A tryptophan, the only one in the target sequence, lies with an arginine for a neighbour on the surface this binder is modelled to cover. The target is a bacterial addiction module antidote protein of the HigA family, and the binder is a helical minibinder of 92 residues.

Target sequence: MAMHNPPHPGEFIQATYMDPFDLNFRYLARQLDVAASTLNRVLKTQSGVSPEMALRLSKALGRSPESWLSM

Starting binder: SLKEEIEVLLKSIEVARKLGDIFHDMYELYRNVGQMNLKDAEKMAEEKKKAFDKLKKGVEKNPKLKAFKKALEIVESFIDLFLEDVREAIAQ

In silico complex, binder last:
Amino acid sequence: MAMHNPPHPGEFIQATYMDPFDLNFRYLARQLDVAASTLNRVLKTQSGVSPEMALRLSKALGRSPESWLSM
Amino acid sequence: SLKEEIEVLLKSIEVARKLGDIFHDMYELYRNVGQMNLKDAEKMAEEKKKAFDKLKKGVEKNPKLKAFKKALEIVESFIDLFLEDVREAIAQ
């Protein structure tokens, strides 16, 4: 079965949790306790969501780490 | 006023949470669709479409929530394309 690709997690995070709240990526990187360059790669769809990133996203934005990791 | 600003913030948090719920549910559905009965997958996606449409109407009625326009487009496209693909597969 041919399926269209789902949206990248980074695109969704930017549009849903950052833009409407005037939140910038450096602030989010501090909350996630990751290097700004690491977060930028995820948001620009250059990296998937690693197990470590999934745990950090879960703490900052909610949902289970498994939900983030499956993206 | 401060009251109005707080009300917009609370509504924005609610919108983001509901969009997050729908997005994550759709991603789980996408990941599992190859192991599902296609009519069940269609029904589940249709339920998310109904929840999404209700949320979209509420957001579009409020000009102070227009910053969610892109988020709504992302989630709407995800659901609509998923439904298109599943319905095509059912028709085959």

Every structure and every change in binding described here comes from computation, with nothing measured at the bench. Each variant is built on the running best and compared with it, beginning with the starting binder, which meets the target mainly through its first and third helices.

## Lysine at 74

Is I74K predicted to improve on the running best? No, it is a step backward. In the binder's third helix, Ile74 rests against the target's Pro7 and Glu11. Lysine could in principle pair with that glutamate, but the variant cannot be placed reliably on the target. Losing a branched, nonpolar surface beside the proline may be the cost.

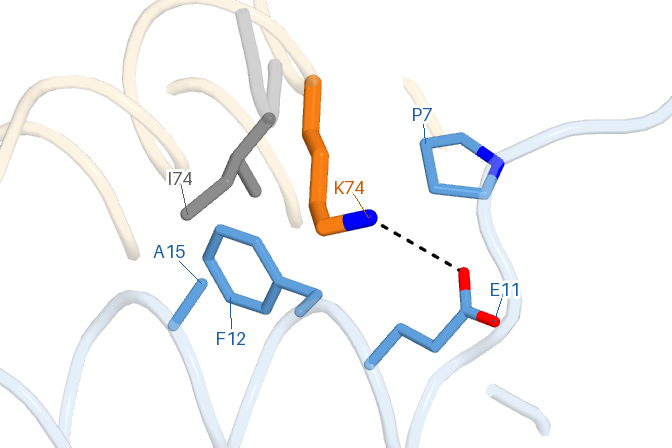
I74K, with the old side chain in gray, the new one in orange and the target's Pro7, Glu11, Phe12 and Ala15 in blue. Each close-up shows one of several predicted models, with close polar atoms joined by dashes; some don't hold up in repeat predictions, and the text doesn't count them.

## Alanine at 68, lysine at 84

Are F68A and E84K together bad news for binding? Yes, predicted binding suffers. The binder's Phe68 lies against the target's Pro20 and Phe21, whereas its Glu84 only grazes the target's His4. The missing ring is the likelier cause, but the variant has no dependable docking position and neither substitution is tested alone.

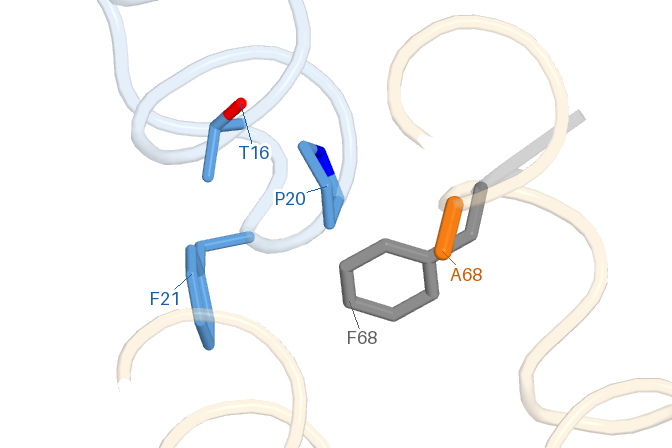
F68A beside the target's Thr16, Pro20 and Phe21.

## Phenylalanine at 27

What would you expect from Y27F? Expect roughly unchanged binding. The binder's Tyr27, in the first helix, touches the target's Pro6 and Met71 and hydrogen bonds to the backbone of Pro7. Phenylalanine lacks the hydroxyl and keeps only the Pro6 contact, which suggests that the hydrogen bond adds little. Tyrosine stays for now.

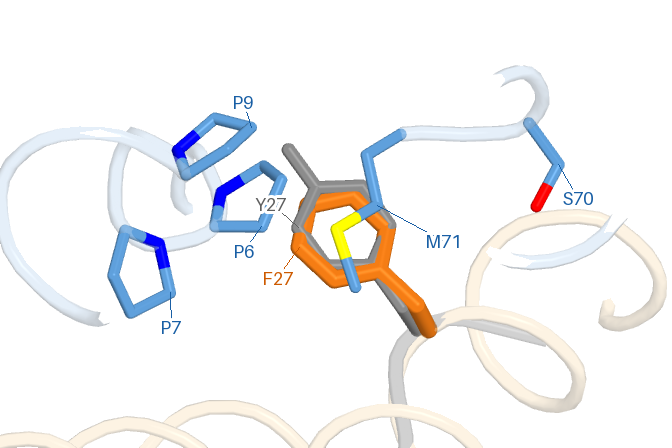
Y27F near the target's Pro6, Pro7 and Met71.

## Asparagine at 81

What does L81N do to predicted affinity? It raises it. Both leucine and asparagine at this third-helix position lean on the target's His4, so the contacts do not explain the gain. A polar amide may simply be a better neighbour for histidine. L81N is carried forward.

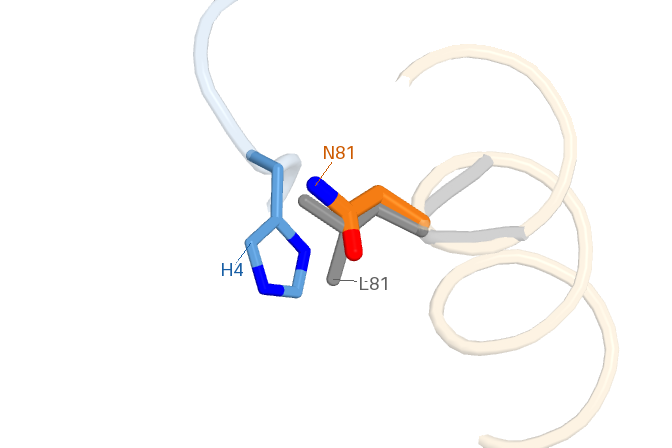
L81N next to the target's His4.

## Lysine at 16

Would passing over A16K mean missing a better binder? Yes, it is predicted to bind better. The binder's Ala16, in the first helix, meets the target's Tyr17 and Phe21. Lysine keeps both and also reaches the target's Thr16, so its long hydrocarbon stem may be supplying extra packing.

Other binder residues shift as well. His24 gains a hydrogen bond to the target's Arg63 and moves its Ser67 bond to the backbone, while Ile13 leaves the target's Phe21 and Tyr27 loses its backbone bond. A16K joins the running best.

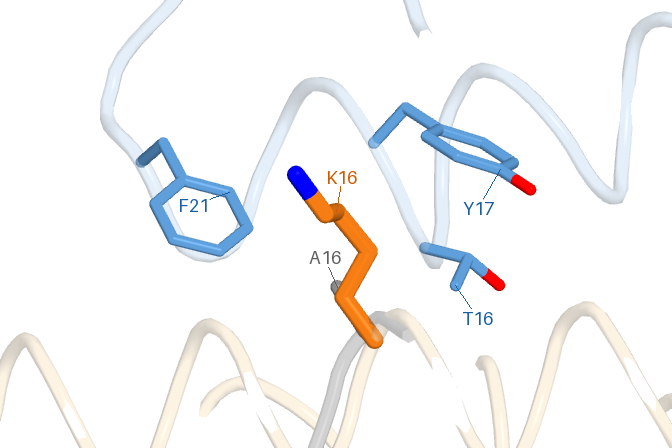
A16K among the target's Thr16, Tyr17 and Phe21.

## Glutamate at 68, histidine at 89

Is modelled binding lower or higher after F68E with A89H? Far lower. Glutamate puts a charge where the binder's Phe68 covers the target's Pro20 and Phe21, and histidine adds bulk where its Ala89 meets the target's Met1. No trustworthy complex emerges. Both variants that remove Phe68 fare badly, which points to the ring, although each carries a second substitution.

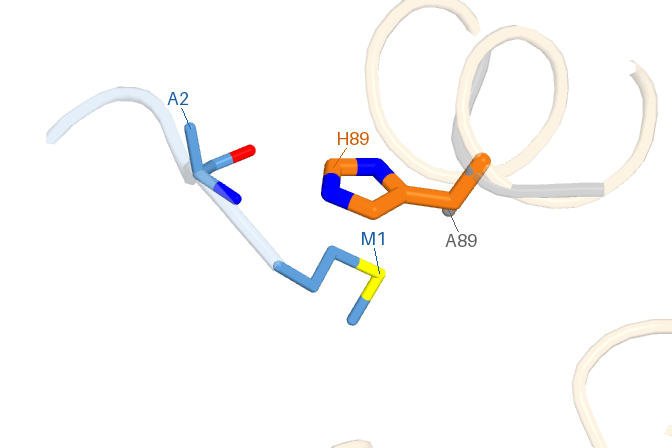
A89H by the target's Met1 and Ala2, with the variant laid onto the earlier design's pose.

## Tryptophan at 21

Is D21W predicted to be an improvement? No, it is a long step backward. The binder's Asp21, in the first helix, forms a salt bridge with the target's Arg63. Tryptophan removes the negative charge and adds a large ring, and the binder's placement becomes uncertain. The lost charge pair is a plausible reason.

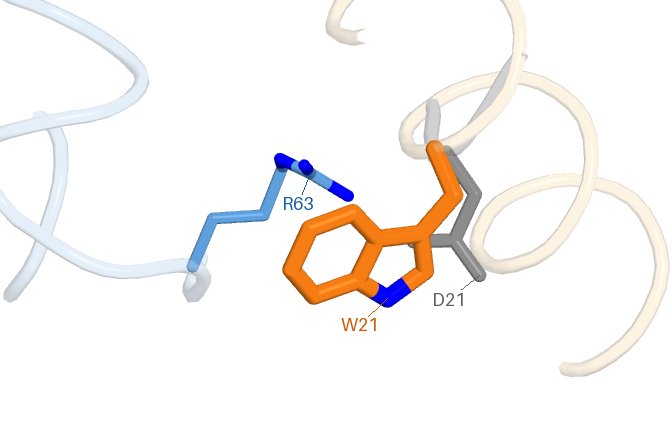
D21W and the target's Arg63, with the variant superimposed on the earlier design's pose.

## Alanine at 16, glutamate at 85

Do K16A and D85E spell trouble? Yes, predicted binding suffers badly. Restoring alanine gives up the contact with the target's Thr16, and the binder's His24 loses its hydrogen bonds to Arg63 and Ser67 on the target.

In the third helix, the binder's Asp85 hydrogen bonds to both the backbone and the side chain of the target's His4. The longer glutamate still touches Met3 and His4 but keeps only the backbone bond. Undoing an earlier gain probably explains part of the fall, so the share due to D85E is uncertain.

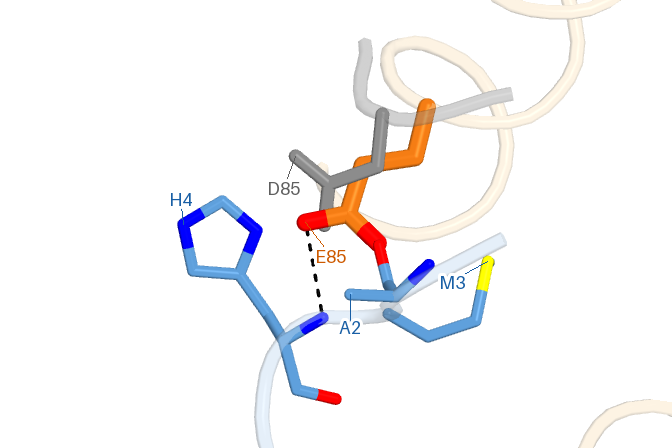
D85E alongside the target's Ala2, Met3 and His4.

## Serine at 71

What should we expect of A71S? About the same predicted binding. The binder's Ala71, in the third helix, sits against the target's Ala15 and Thr16. Serine holds those contacts and adds a hydrogen bond to Thr16, which perhaps only repays the cost of taking its hydroxyl out of water. Alanine remains.

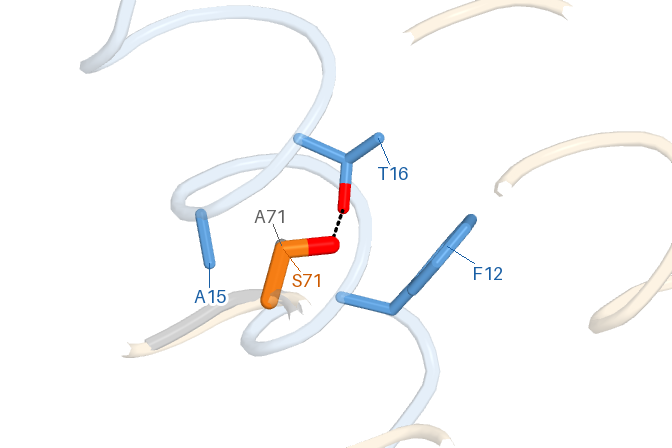
A71S with the target's Phe12, Ala15 and Thr16.

## Alanine at 20, phenylalanine at 24

What do G20A and H24F do to computed affinity? They raise it. In the binder's first helix, Gly20 only skims the target's Phe12, Tyr17 and Arg63, while alanine settles against Tyr17 and generally suits a helix better.

Phenylalanine at 24 gives up histidine's hydrogen bonds but stays in contact with the target's Arg63, Ser67, Trp68 and Met71, and the binder's Ile13 returns to the target's Phe21. Nonpolar packing may matter more here than those bonds, though neither substitution can be credited alone. Both are carried forward.

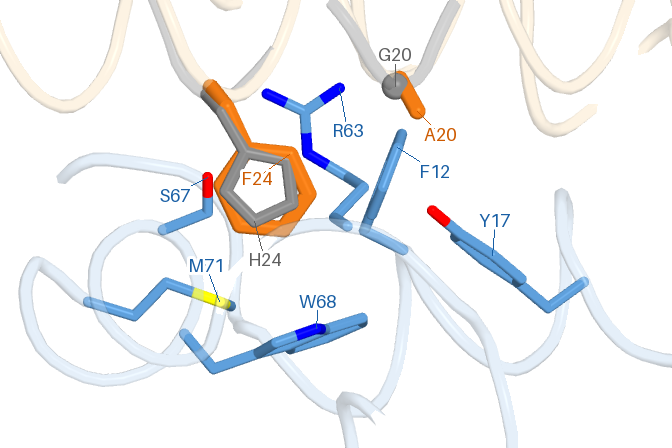
H24F and G20A amid the target's Phe12, Tyr17, Arg63, Ser67, Trp68 and Met71.

## Tyrosine at 78

Would dropping F78Y cost us a better binder? No, predicted binding declines with it. The binder's Phe78, in the third helix, lies on the target's Pro6 and Pro7, and so does tyrosine. The contacts leave the decline unexplained, but a hydroxyl may be poorly accommodated by this nonpolar patch.

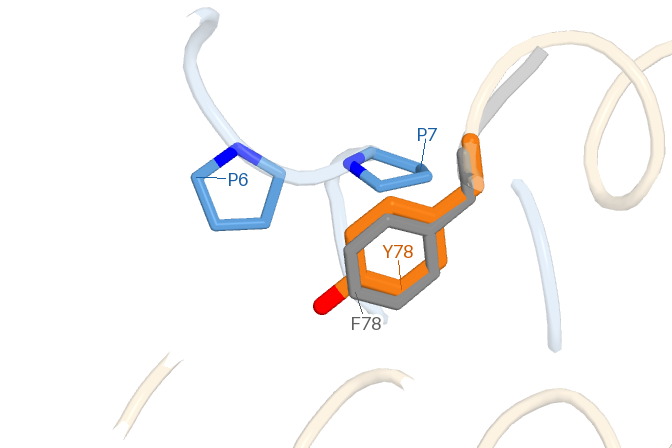
F78Y against the target's Pro6 and Pro7.

## Valines at 13 and 31

Is predicted binding lower or higher after I13V with R31V? Neither; it is essentially the same. Valine at binder position 13 still reaches the target's Phe21. Farther along the first helix, Arg31 touches the target's Ser70 and hydrogen bonds to its backbone, whereas valine hardly reaches it. That bond seems dispensable, unless the substitutions offset each other. Neither is kept.

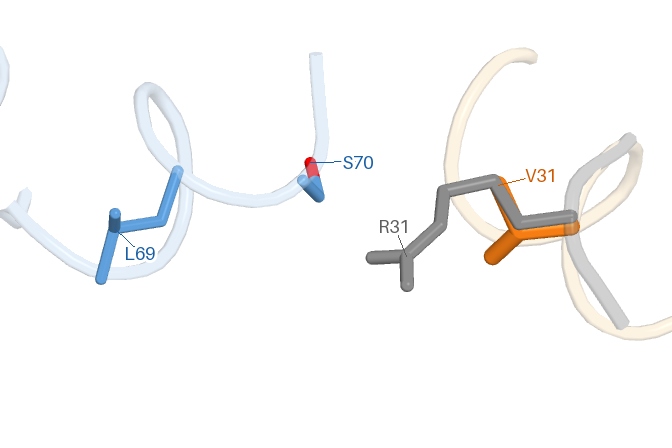
R31V near the target's Leu69 and Ser70.

## Methionine at 27, valine at 82

Is Y27M with F82V predicted to beat the running best? Yes, it is an improvement. The binder's Tyr27 now touches the target's Pro6, Ser70 and Met71, and methionine retains just Pro6. Valine at 82 loses phenylalanine's steady contact with the target's Met3, while the binder's Arg31 gains a hydrogen bond to the backbone of the target's Met71.

With contacts mostly lost, the gain has no clear explanation, though slimmer side chains might let the helices settle more comfortably. The pair is carried forward.

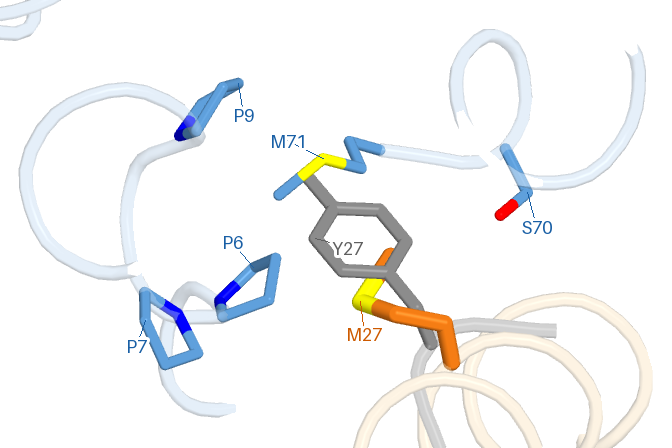
Y27M beside the target's Pro6, Pro7, Ser70 and Met71.

## Arginine at 74

Is I74R bad news? Yes, modelled binding suffers severely. Arginine forms a salt bridge with the target's Glu11 but abandons isoleucine's contact with Pro7. Elsewhere the binder's Arg31 loses its new bond, and its Asp85 no longer nestles against the target's His4. Both lysine and arginine lose ground here, suggesting that nonpolar fit is worth more than a charge pair.

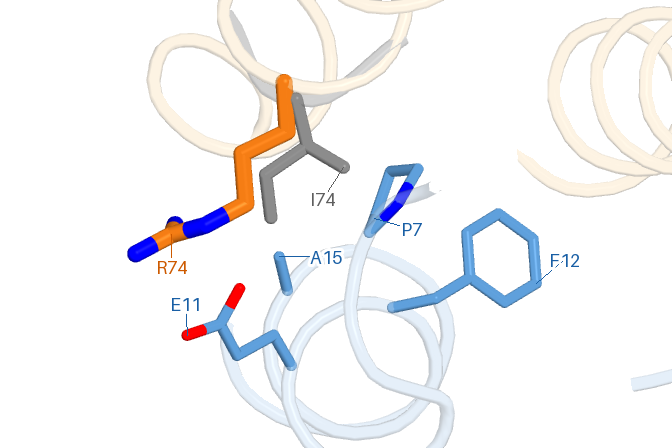
I74R with the target's Pro7, Glu11, Phe12 and Ala15.

## Threonine at 15

What would you expect if V15T were applied? Expect little change in binding. Neither valine nor the similarly shaped threonine makes lasting contact with the target from this first-helix position, which probably explains the indifference. The running best keeps valine.

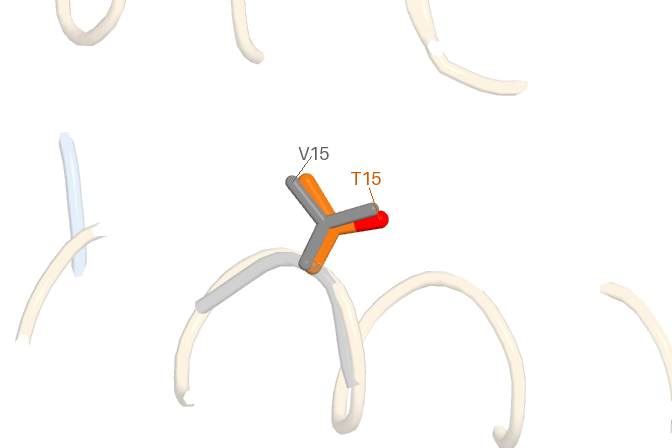
V15T, with no target residue close enough to be drawn.

## Serine at 71 in a new setting

What does A71S do to predicted affinity now that the binder has changed around it? It leaves it about where it is. Serine again keeps alanine's contacts with the target's Ala15 and Thr16 and hydrogen bonds to the threonine, while the binder's Arg31 loses its bond to the target's Met71. The hydroxyl brings no evident net benefit, and alanine stays.

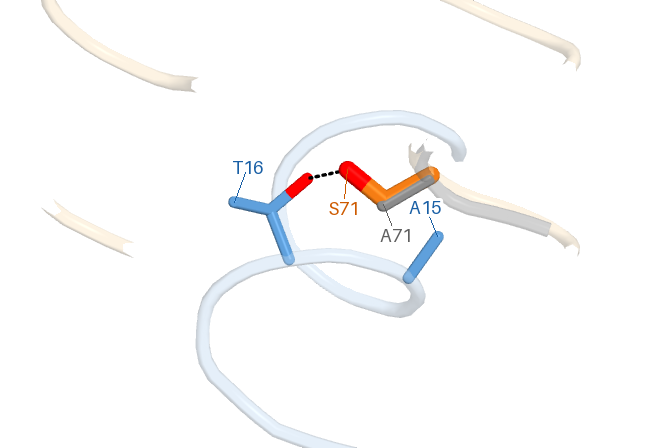
A71S next to the target's Ala15 and Thr16.

## Tyrosine at 20

Would leaving out A20Y mean missing a better binder? Yes, its predicted binding is stronger. The binder's Ala20 touches only the target's Tyr17. Tyrosine instead spans the target's Phe12, Thr16, Arg63 and Trp68 and hydrogen bonds to Thr16, apparently filling room that glycine and alanine leave empty.

The binder's Lys16 also gains a hydrogen bond to the backbone of the target's Leu61, although its Arg31 loses the Met71 bond and its Phe68 slips off the target's Phe21. A20Y is kept.

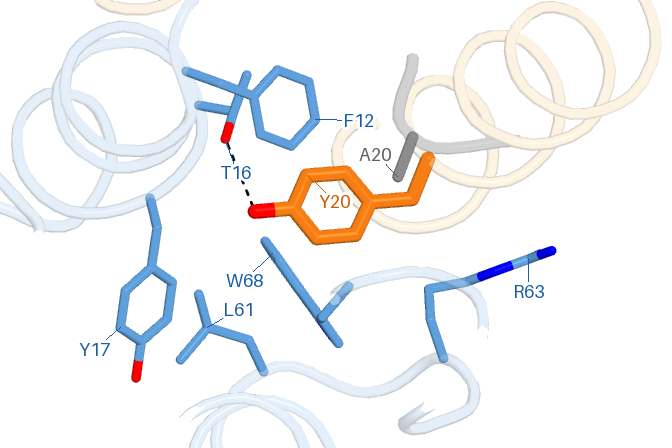
A20Y among the target's Phe12, Thr16, Tyr17, Leu61, Arg63 and Trp68.

## Tyrosine at 21

Is computed binding lower or higher after D21Y? Much lower. The salt bridge from the binder's Asp21 to the target's Arg63 is removed, and the variant finds no convincing position on the target. Tyrosine and tryptophan both point to a need for the charge, though their bulk could also be responsible.

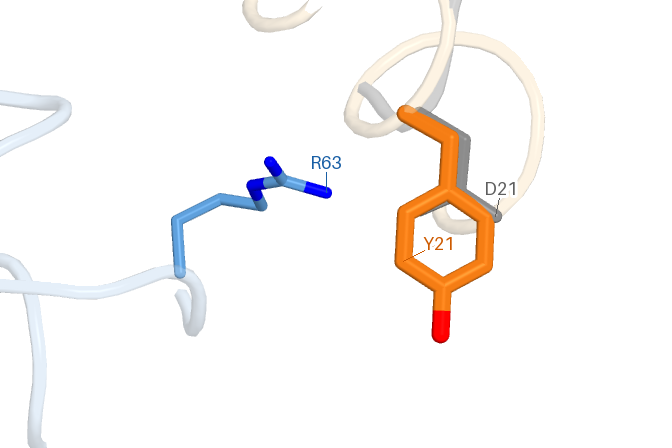
D21Y and the target's Arg63, with the variant overlaid on the earlier design's pose.

## What the target wants

The overall best is the variant that introduces Tyr20. Relative to the start it carries A16K, G20Y, H24F, Y27M, L81N and F82V, and it is predicted to bind far better, with a confidently modelled interface.

Final binder: SLKEEIEVLLKSIEVKRKLYDIFFDMMELYRNVGQMNLKDAEKMAEEKKKAFDKLKKGVEKNPKLKAFKKALEIVESFIDNVLEDVREAIAQ

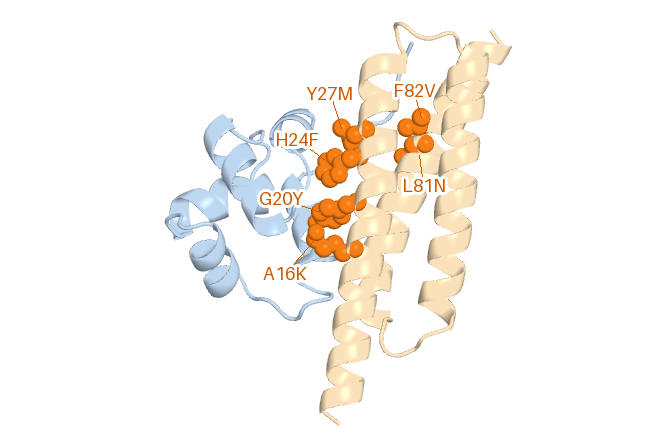
The final complex, with the target in pale blue, the binder in pale orange and the side chains that differ from the start as orange spheres.

On the binder's first helix, the predictions favor a large aromatic side chain at 20, reaching the target's Phe12 and Trp68, and aspartate at 21 to pair with its Arg63. They prefer lysine to alanine at 16, alongside the target's Tyr17 and Phe21. Phenylalanine at 24 and methionine at 27 also suit the models, though each is supported only as part of a pair, as is valine at 82.

On the third helix, they favor nonpolar side chains against the target's prolines: isoleucine at 74, phenylalanine at 78 and probably phenylalanine at 68. Near the target's His4 they favor short polar ones, asparagine at 81 and, less certainly, aspartate at 85. Either alanine or serine serves at 71.

The predictions argue against a positive charge at 74, a tyrosine hydroxyl at 78 and a bulky aromatic at 21. They also discourage trading close nonpolar packing for a new salt bridge, or counting on an added hydrogen bond alone to improve the design.